# Designing a minibinder against a Tumebacillus histidine phosphatase family protein

The site on this Tumebacillus histidine phosphatase family protein mixes charged side chains with aromatic and aliphatic ones, spread over helices, loops and strands. A binder has to cover the nonpolar surfaces without stripping water from polar groups that it cannot pair.

Target sequence: MTTLLLIRHGETDANVQRRYIGHTDVPLNETGRQQAVRLRQTLAEHDIATIYHSPYQRTRDTAKHLGINLQADPRLSELHFGAWEAQTYDEIADRAHLFAWYDDPWHLAPPGGETLQQLDSRLTDWLHEMLIVHPKQTIAAVSHGGPLRWLLAKYGHRDTAMFQTLQLPPGGHAILMLTEGDLR

Starting minibinder, 63 residues: GPIVIEPWIRPKDENVFYVTLVYPRDGGLLEVKVVEVEGTLDEVEKLVRESGYKLTIEQFEPF

Predicted structure:
Amino acid sequence: MTTLLLIRHGETDANVQRRYIGHTDVPLNETGRQQAVRLRQTLAEHDIATIYHSPYQRTRDTAKHLGINLQADPRLSELHFGAWEAQTYDEIADRAHLFAWYDDPWHLAPPGGETLQQLDSRLTDWLHEMLIVHPKQTIAAVSHGGPLRWLLAKYGHRDTAMFQTLQLPPGGHAILMLTEGDLR
Amino acid sequence: GPIVIEPWIRPKDENVFYVTLVYPRDGGLLEVKVVEVEGTLDEVEKLVRESGYKLTIEQFEPF
Repeated sequence: MTTLLLIRHGETDANVQRRYIGHTDVPLNETGRQQAVRLRQTLAEHDIATIYHSPYQRTRDTAKHLGINLQADPRLSELHFGAWEAQTYDEIADRAHLFAWYDDPWHLAPPGGETLQQLDSRLTDWLHEMLIVHPKQTIAAVSHGGPLRWLLAKYGHRDTAMFQTLQLPPGGHAILMLTEGDLR
Repeated sequence: GPIVIEPWIRPKDENVFYVTLVYPRDGGLLEVKVVEVEGTLDEVEKLVRESGYKLTIEQFEPF
């Protein structure tokens, strides 16, 4: 059994502005930095073996408050929004593609981005490795809204329809306790 | 572990949104309803904010 502390990065100005941010590397804002500082105390009871984070400053700068054993892993990245990166909902010109994507993100990608199926594949691969490498340990994964909601829906609730209703707040956390057999 | 269920505004079509409403119930249960709301994004966010529900997110999140 591995204990996973799933952590959403602190707030950024892109969150406040309602922008699609995946691979666009933006910093925490002041609120986000305060959220990250608070995580140290909130999670102080845990003996964290390794702190994984996606390769972006917003996740790294959140993760650094949890300890010193940091490891970057691109499999923890947010969905790649491709041509929609840094745009708002209202700024995206191809409305037909946008609404088709919201209807079926599993099969459709933002132009030049990734599908939810591709995101599922890399997260499941990462999770499988973590359950092999970290038996009887606690690890942290500092990631993003999309990836963490997906893991919670699929492996927490065992109902991927919950992806559309779950949310972690910026700087929030959830706990999963899994064995390799739980991935079947 | 903590329950992480929040209201969410999701686009259906131009000026039509799905709004997921979460209600506390007796005995610690949650009730989830999905409603369709017509309006611009700003109008729908205002409606959600003014709804009188105890919401943790009053703003659209893209994903």

All structures and effects on binding here are a prediction model's presumably sensible estimates, and none is measured. Each design is compared with the template, the best design so far, which at first is the starting sequence. Changes always refer to binder residues.

## E6D/I57R/E61Q

E6D/I57R/E61Q is predicted to bind about as well as the template and is not kept. Binder loop residue 57 trades packing on target Q167 for a salt bridge with target E11 and a hydrogen bond to target T31. Binder Q61 loses the salt bridge to target R8 and rests on target R149, while binder D6 stays peripheral. The pose shifts, and gains may offset losses.

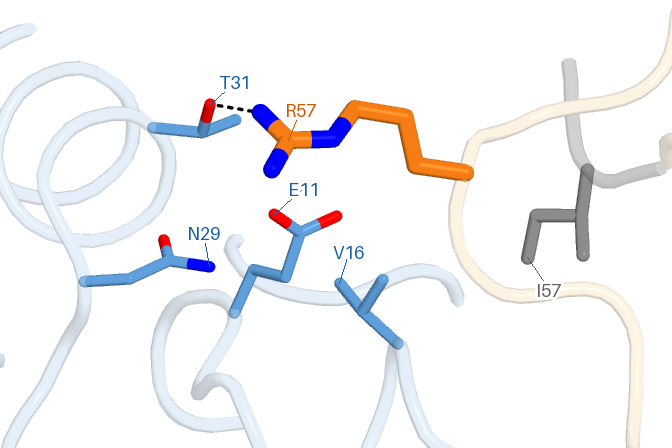
I57R near target E11 and T31, with the old binder laid onto the new pose, the old side chain gray, the new one orange and target residues blue. Dashes in these pictures mark polar contacts in a single prediction; a bond that most other predictions lack is treated as absent in the text.

## V4M/D13W/D42W

V4M/D13W/D42W is expected to hurt. Binder V4 and D13, in the first strand, only graze the target, whereas D42 in the binder's helix forms a salt bridge with target R18. Tryptophan cannot replace that charge, a possible cause, though the design has no reliable pose to inspect.

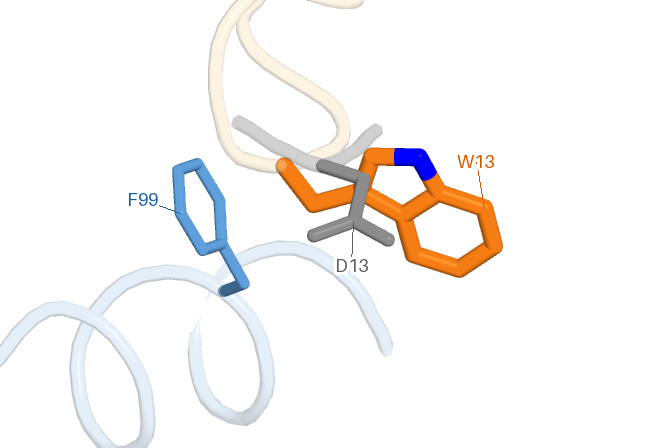
D13W beside target F99, with the variant laid onto the template's pose.

## L41G/P62R

L41G/P62R is predicted to bind far worse. In the template, binder L41 lies against target Y89, and binder P62 sits on target Y20 while its backbone hydrogen-bonds to target Y102. No dependable pose emerges. Glycine may loosen the helix as well as remove packing, and arginine would bring positive charge near target R18 and R19.

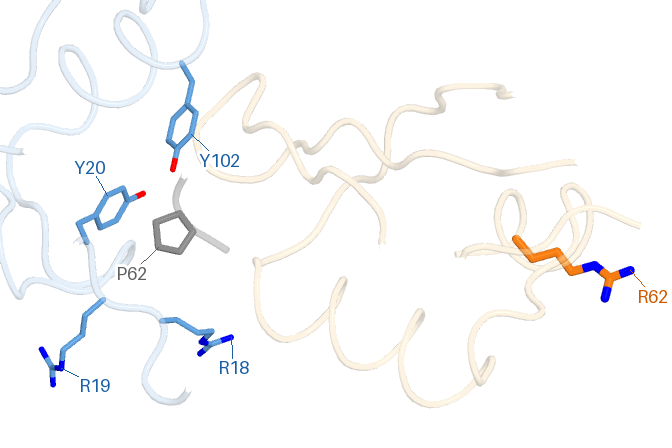
P62R among target R18, R19, Y20 and Y102, with the variant laid onto the template's pose.

## R10M/Q59H/F60Y

R10M/Q59H/F60Y is expected to hurt binding. Binder R10 originally hydrogen-bonds to target Q164, binder Q59 to the backbone of target V16, and binder F60 leans on target R18 and Y89. Methionine lacks arginine's hydrogen-bond donors, but with the new placement uncertain, any of the changes could be responsible.

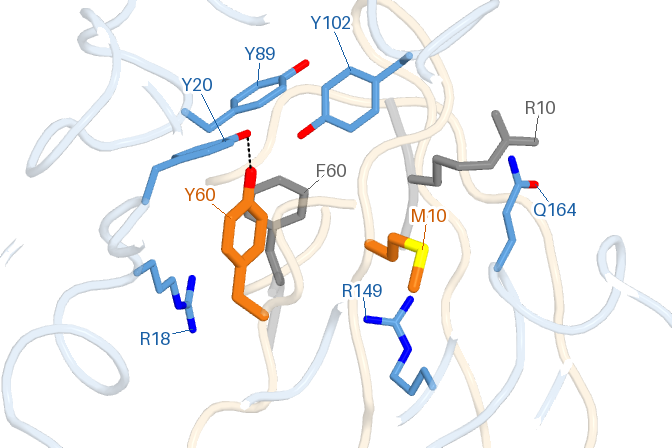
F60Y and R10M with target R18, Y89, R149 and Q164.

## T20F/L41I/F60Y

With T20F/L41I/F60Y, the design is predicted to bind worse. Binder T20, in the second strand, normally touches target T165, where a phenyl ring may be too bulky. The other changes both alter side chains resting on target Y89. The pose is unresolved, so these effects cannot be separated.

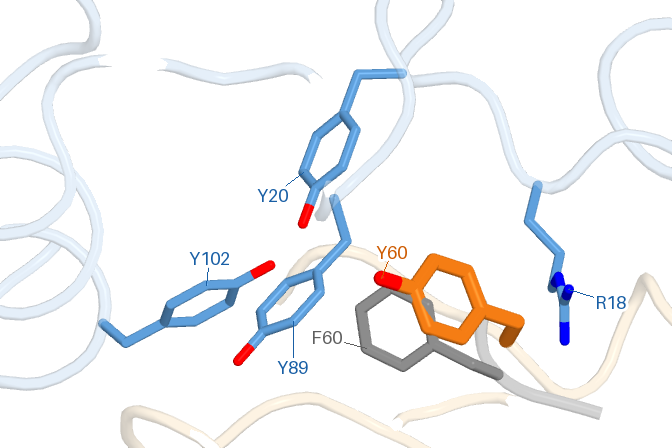
F60Y near target R18, Y20, Y89 and Y102.

## R10P/E61D/F63I

R10P/E61D/F63I is expected to hurt greatly. The template's terminal F63 occupies a pocket lined by target L79, F81, W101, G146 and F163, which isoleucine probably fills less well. Proline may also distort the binder's first strand, and aspartate has less reach toward target R8. The design cannot be placed with confidence.

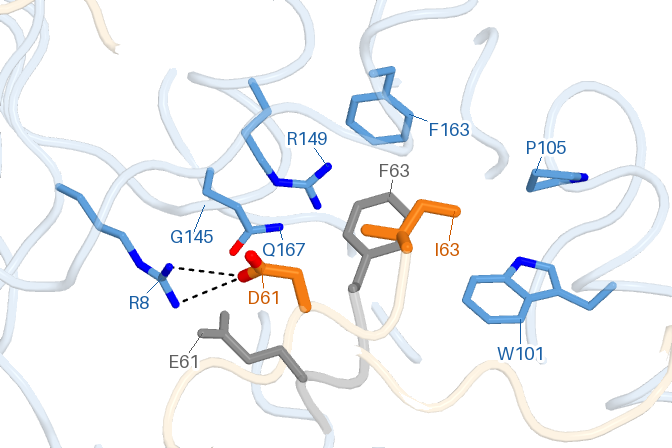
F63I and E61D with target R8, W101, R149 and F163.

## E6N/E14R

The E6N/E14R design is predicted to bind worse. Binder E6 hardly meets the target, but binder E14, in a loop, pairs with target R95 and lies on target F99. Reversing its charge plausibly turns attraction into repulsion, although there is no trustworthy pose to confirm it.

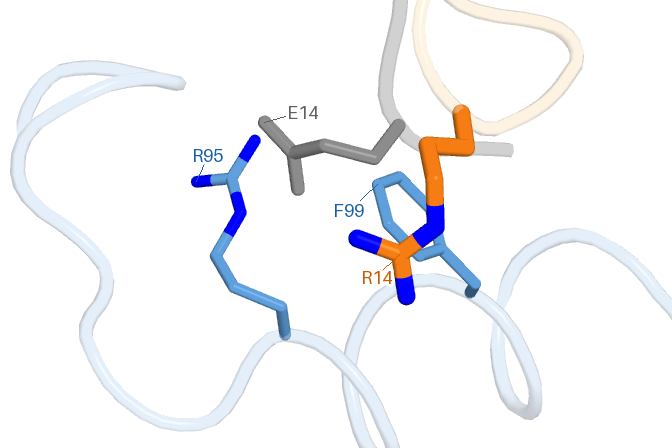
E14R beside target R95 and F99.

## Q59D/F60V

Q59D/F60V is expected to make little difference, and the template stays. Both binder loop positions let go of the target, giving up the hydrogen bond to target V16 and the packing on target R18 and Y89. Elsewhere binder P2 gains target H173, while binder P62 loses its bond to target Y102. The contacts do not readily explain this tolerance.

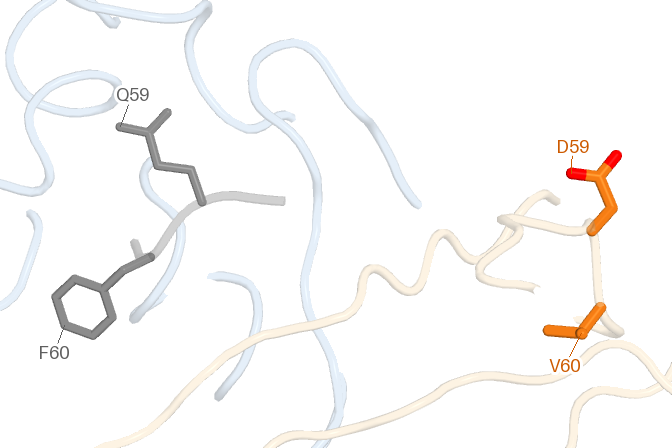
F60V and Q59D, with the old binder laid onto the new pose and no target residue near enough to draw.

## E14R/L41R/F63P

E14R/L41R/F63P is predicted to bind much worse. It removes the aromatic ring from the target's pocket, reverses the charge facing target R95 and replaces the leucine on target Y89 with a charged residue. All could contribute, and no convincing pose remains.

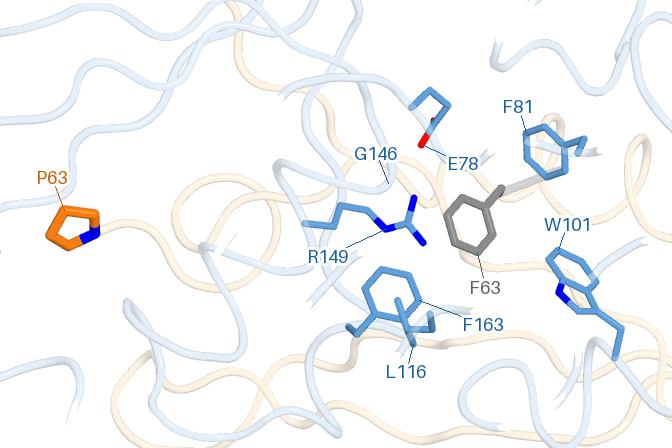
F63P among target F81, W101, G146 and F163, with the variant laid onto the template's pose.

## R10H/L41V

R10H/L41V is expected to hurt severely. Both side chains become shorter, so they may no longer reach their former partners, target Q164 and Y89. Valine also suits a helix less well than leucine. The new pose is unreliable, and the old contacts hardly account for so large an effect.

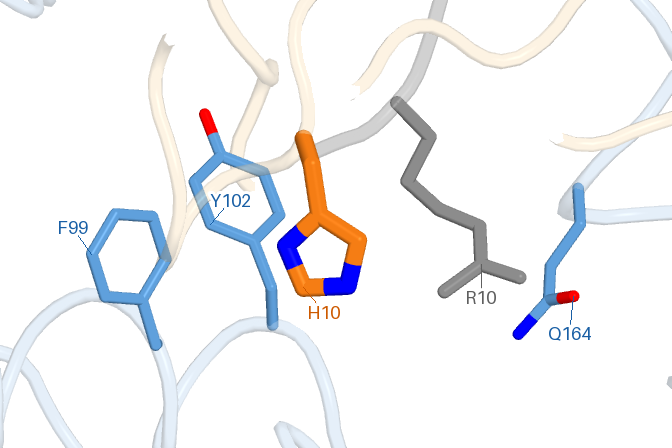
R10H near target F99, Y102 and Q164, with the variant laid onto the template's pose.

## G28L/V34A

G28L/V34A is predicted to bind better and becomes the template. Both positions lie in the binder's third strand, and neither holds a steady contact with the target before or after. The contacts therefore leave the gain unexplained, though an effect on the binder's own fold is possible.

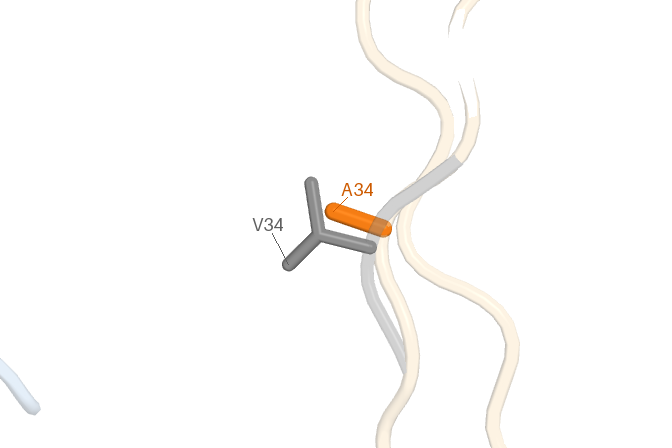
V34A, with no target residue close enough to draw.

## F60D/E61Q

F60D/E61Q is expected to hurt. Packing on target R18 and Y89 disappears along with the salt bridge to target R8, the pose shifts, and binder F63 loses touch with target G146. Earlier designs tolerate E61Q or the loss of the ring at 60, so the cost may come from losing both, or from the aspartate itself.

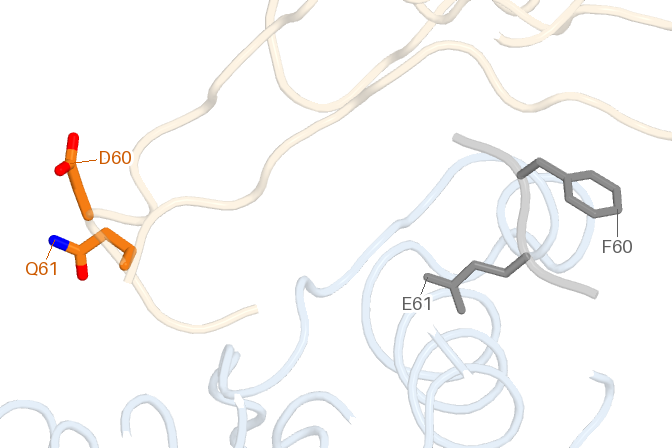
F60D and E61Q, with the old binder laid onto the new pose and no target residue within drawing range.

## P2Q/F60W/E61Y

The design carrying P2Q/F60W/E61Y is predicted to bind worse. Binder W60 keeps the old packing and adds target Y20, while binder Y61 meets target R8 through a hydrogen bond in place of a salt bridge. Binder residue 2 leaves target H173, and binder I57 leaves target Q167 and P169. These losses may outweigh the gains, even though binder E58 now pairs with target R8.

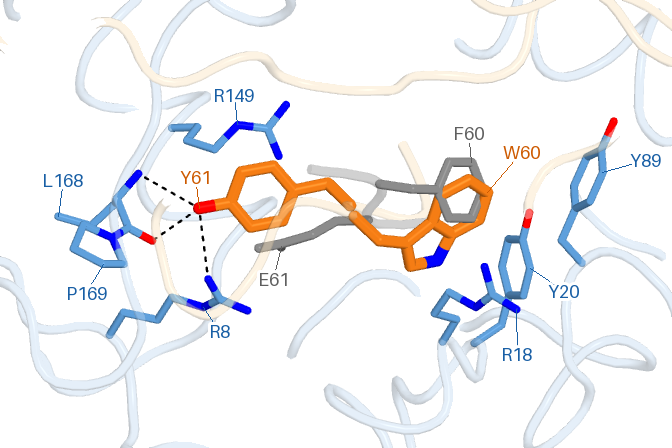
F60W and E61Y with target R8, R18, Y20, Y89 and R149.

## E14D/D42E/F63W

E14D/D42E/F63W is expected to hurt. Binder W63 keeps the same pocket partners, but the pose shifts and the altered acids lose their salt bridges to target R95 and R18. The backbone bond between binder V4 and target Q167 also goes. The acids' lengths may matter, or the larger ring may displace the binder.

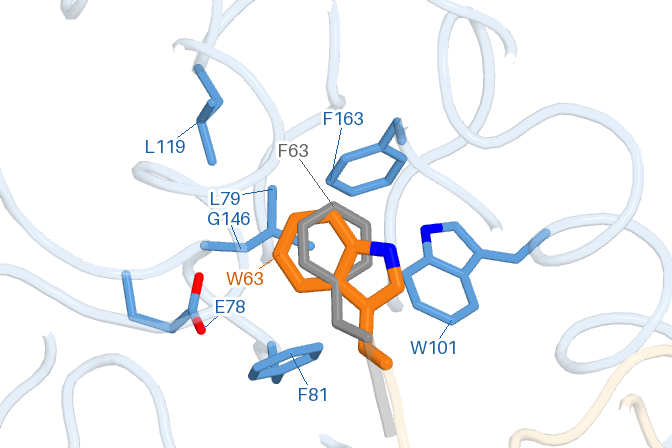
F63W among target L79, F81, W101, G146 and F163.

## V4Y/L41R

V4Y/L41R is predicted to bind worse. Binder Y4 preserves valine's backbone bond to target Q167 and its packing on target P169. Binder R41 still touches target Y89 and gains a salt bridge with target D90, but sits close to target R18. Repulsion there may explain why binder E45 and F60 stop packing against that arginine.

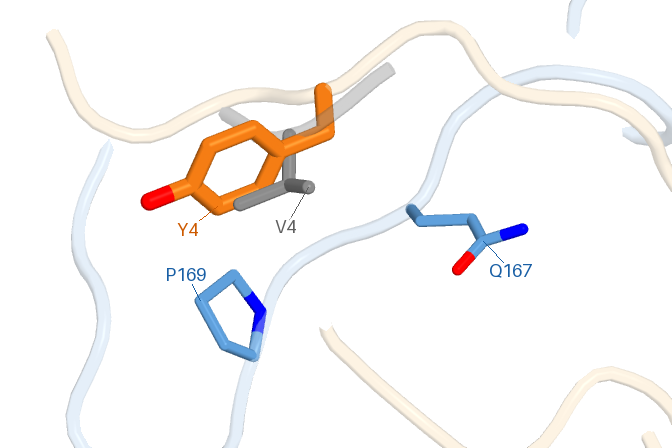
V4Y beside target Q167 and P169.

## D13K/I57P

D13K/I57P is expected to help greatly, and both changes enter the template. Binder residue 57 moves from target Q167 and P169 to rest on target V16, its backbone hydrogen-bonding to target R18. Binder K13 only brushes target F99.

In the shifted pose, binder W8 gains target P169 and P170, and binder R10 gains target R149. Binder V4 loses its backbone bond, E14 its salt bridge and L41 its packing on target Y89. Proline may stiffen the loop in a favorable shape, but neither change is tested alone.

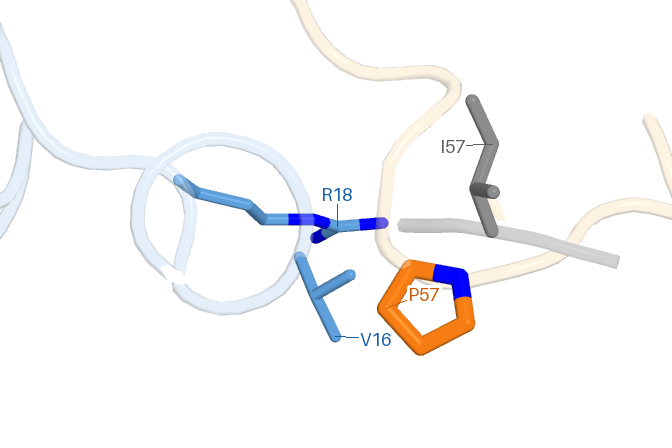
I57P beside target V16 and R18, with the old binder laid onto the new pose.

## K12A/F17Y/P24L

K12A/F17Y/P24L is predicted to bind far better and is carried forward. In the second strand, binder L24 reaches target P169, where proline had no stable contact. Nearby, binder G27 pairs backbone to backbone with target H173, and binder L28 settles against the same histidine. Binder A12 remains marginal and Y17 stays on target Y89, so the gain plausibly arises around position 24.

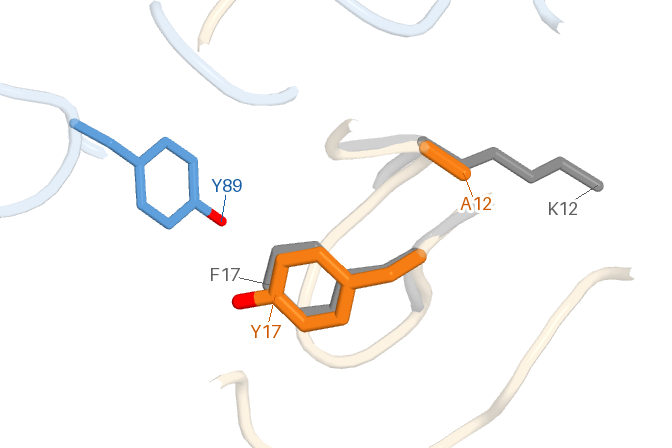
F17Y and K12A with target Y89.

## Y17F/L28E

Y17F/L28E is predicted to leave binding about the same and is not adopted. Either ring at binder position 17 lies on target Y89, suggesting that the hydroxyl adds little. Binder E28 keeps leucine's contact with target H173 and I175, perhaps through its methylene groups, but loses target A174.

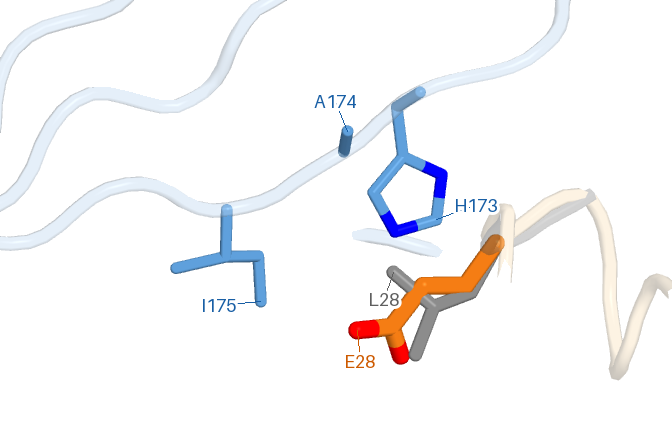
L28E beside target H173, A174 and I175.

## K12A/D13K/F17Y/P24L/G28L/V34A/I57P

The best design overall combines G28L/V34A, D13K/I57P and K12A/F17Y/P24L. It is predicted to bind far better than the start, with a confidently modelled interface.

Final sequence: GPIVIEPWIRPAKENVYYVTLVYLRDGLLLEVKAVEVEGTLDEVEKLVRESGYKLTPEQFEPF

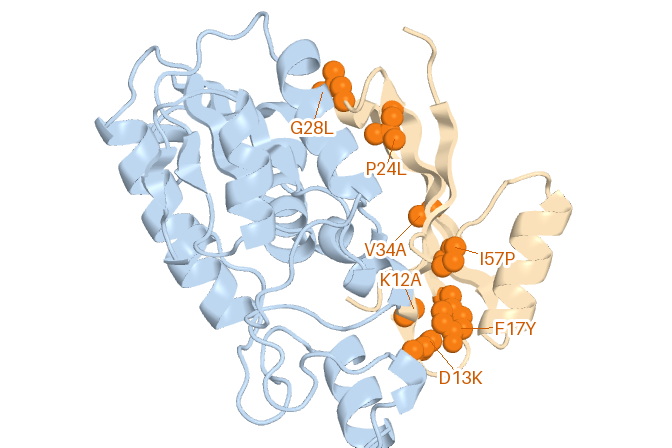
The whole final complex, with the target pale blue, the binder pale orange and side chains that differ from the start as orange spheres.

## What the predictions favor

The predictions favor phenylalanine at binder position 63, in the pocket around target F81, W101 and F163, with its backbone bonded to target R149. The preceding binder loop places P57 on target V16, F60 on target R18 and Y89, E61 against target R8 and P62 on target Y20.

A largely nonpolar binder sheet covers the target stretch from Q164 to I175. Binder W8, V22 and L24 gather around target P169, while the backbones of binder G27 and L29 pair with target H173. Binder position 17 appears to accept phenylalanine or tyrosine, and position 28 leucine or glutamate.

Because the changes come in groups, the cautions are inferences. The predictions disfavor arginine at binder positions 14, 41 and 62, all near target arginines, and removing the ring at 60 together with the acid at 61. Every design replacing binder R10, L41, D42 or F63 is also expected to bind worse, although L41 and D42 lie outside the final interface. Larger aromatic rings at 60 and 63 bring no predicted benefit in the combinations tried.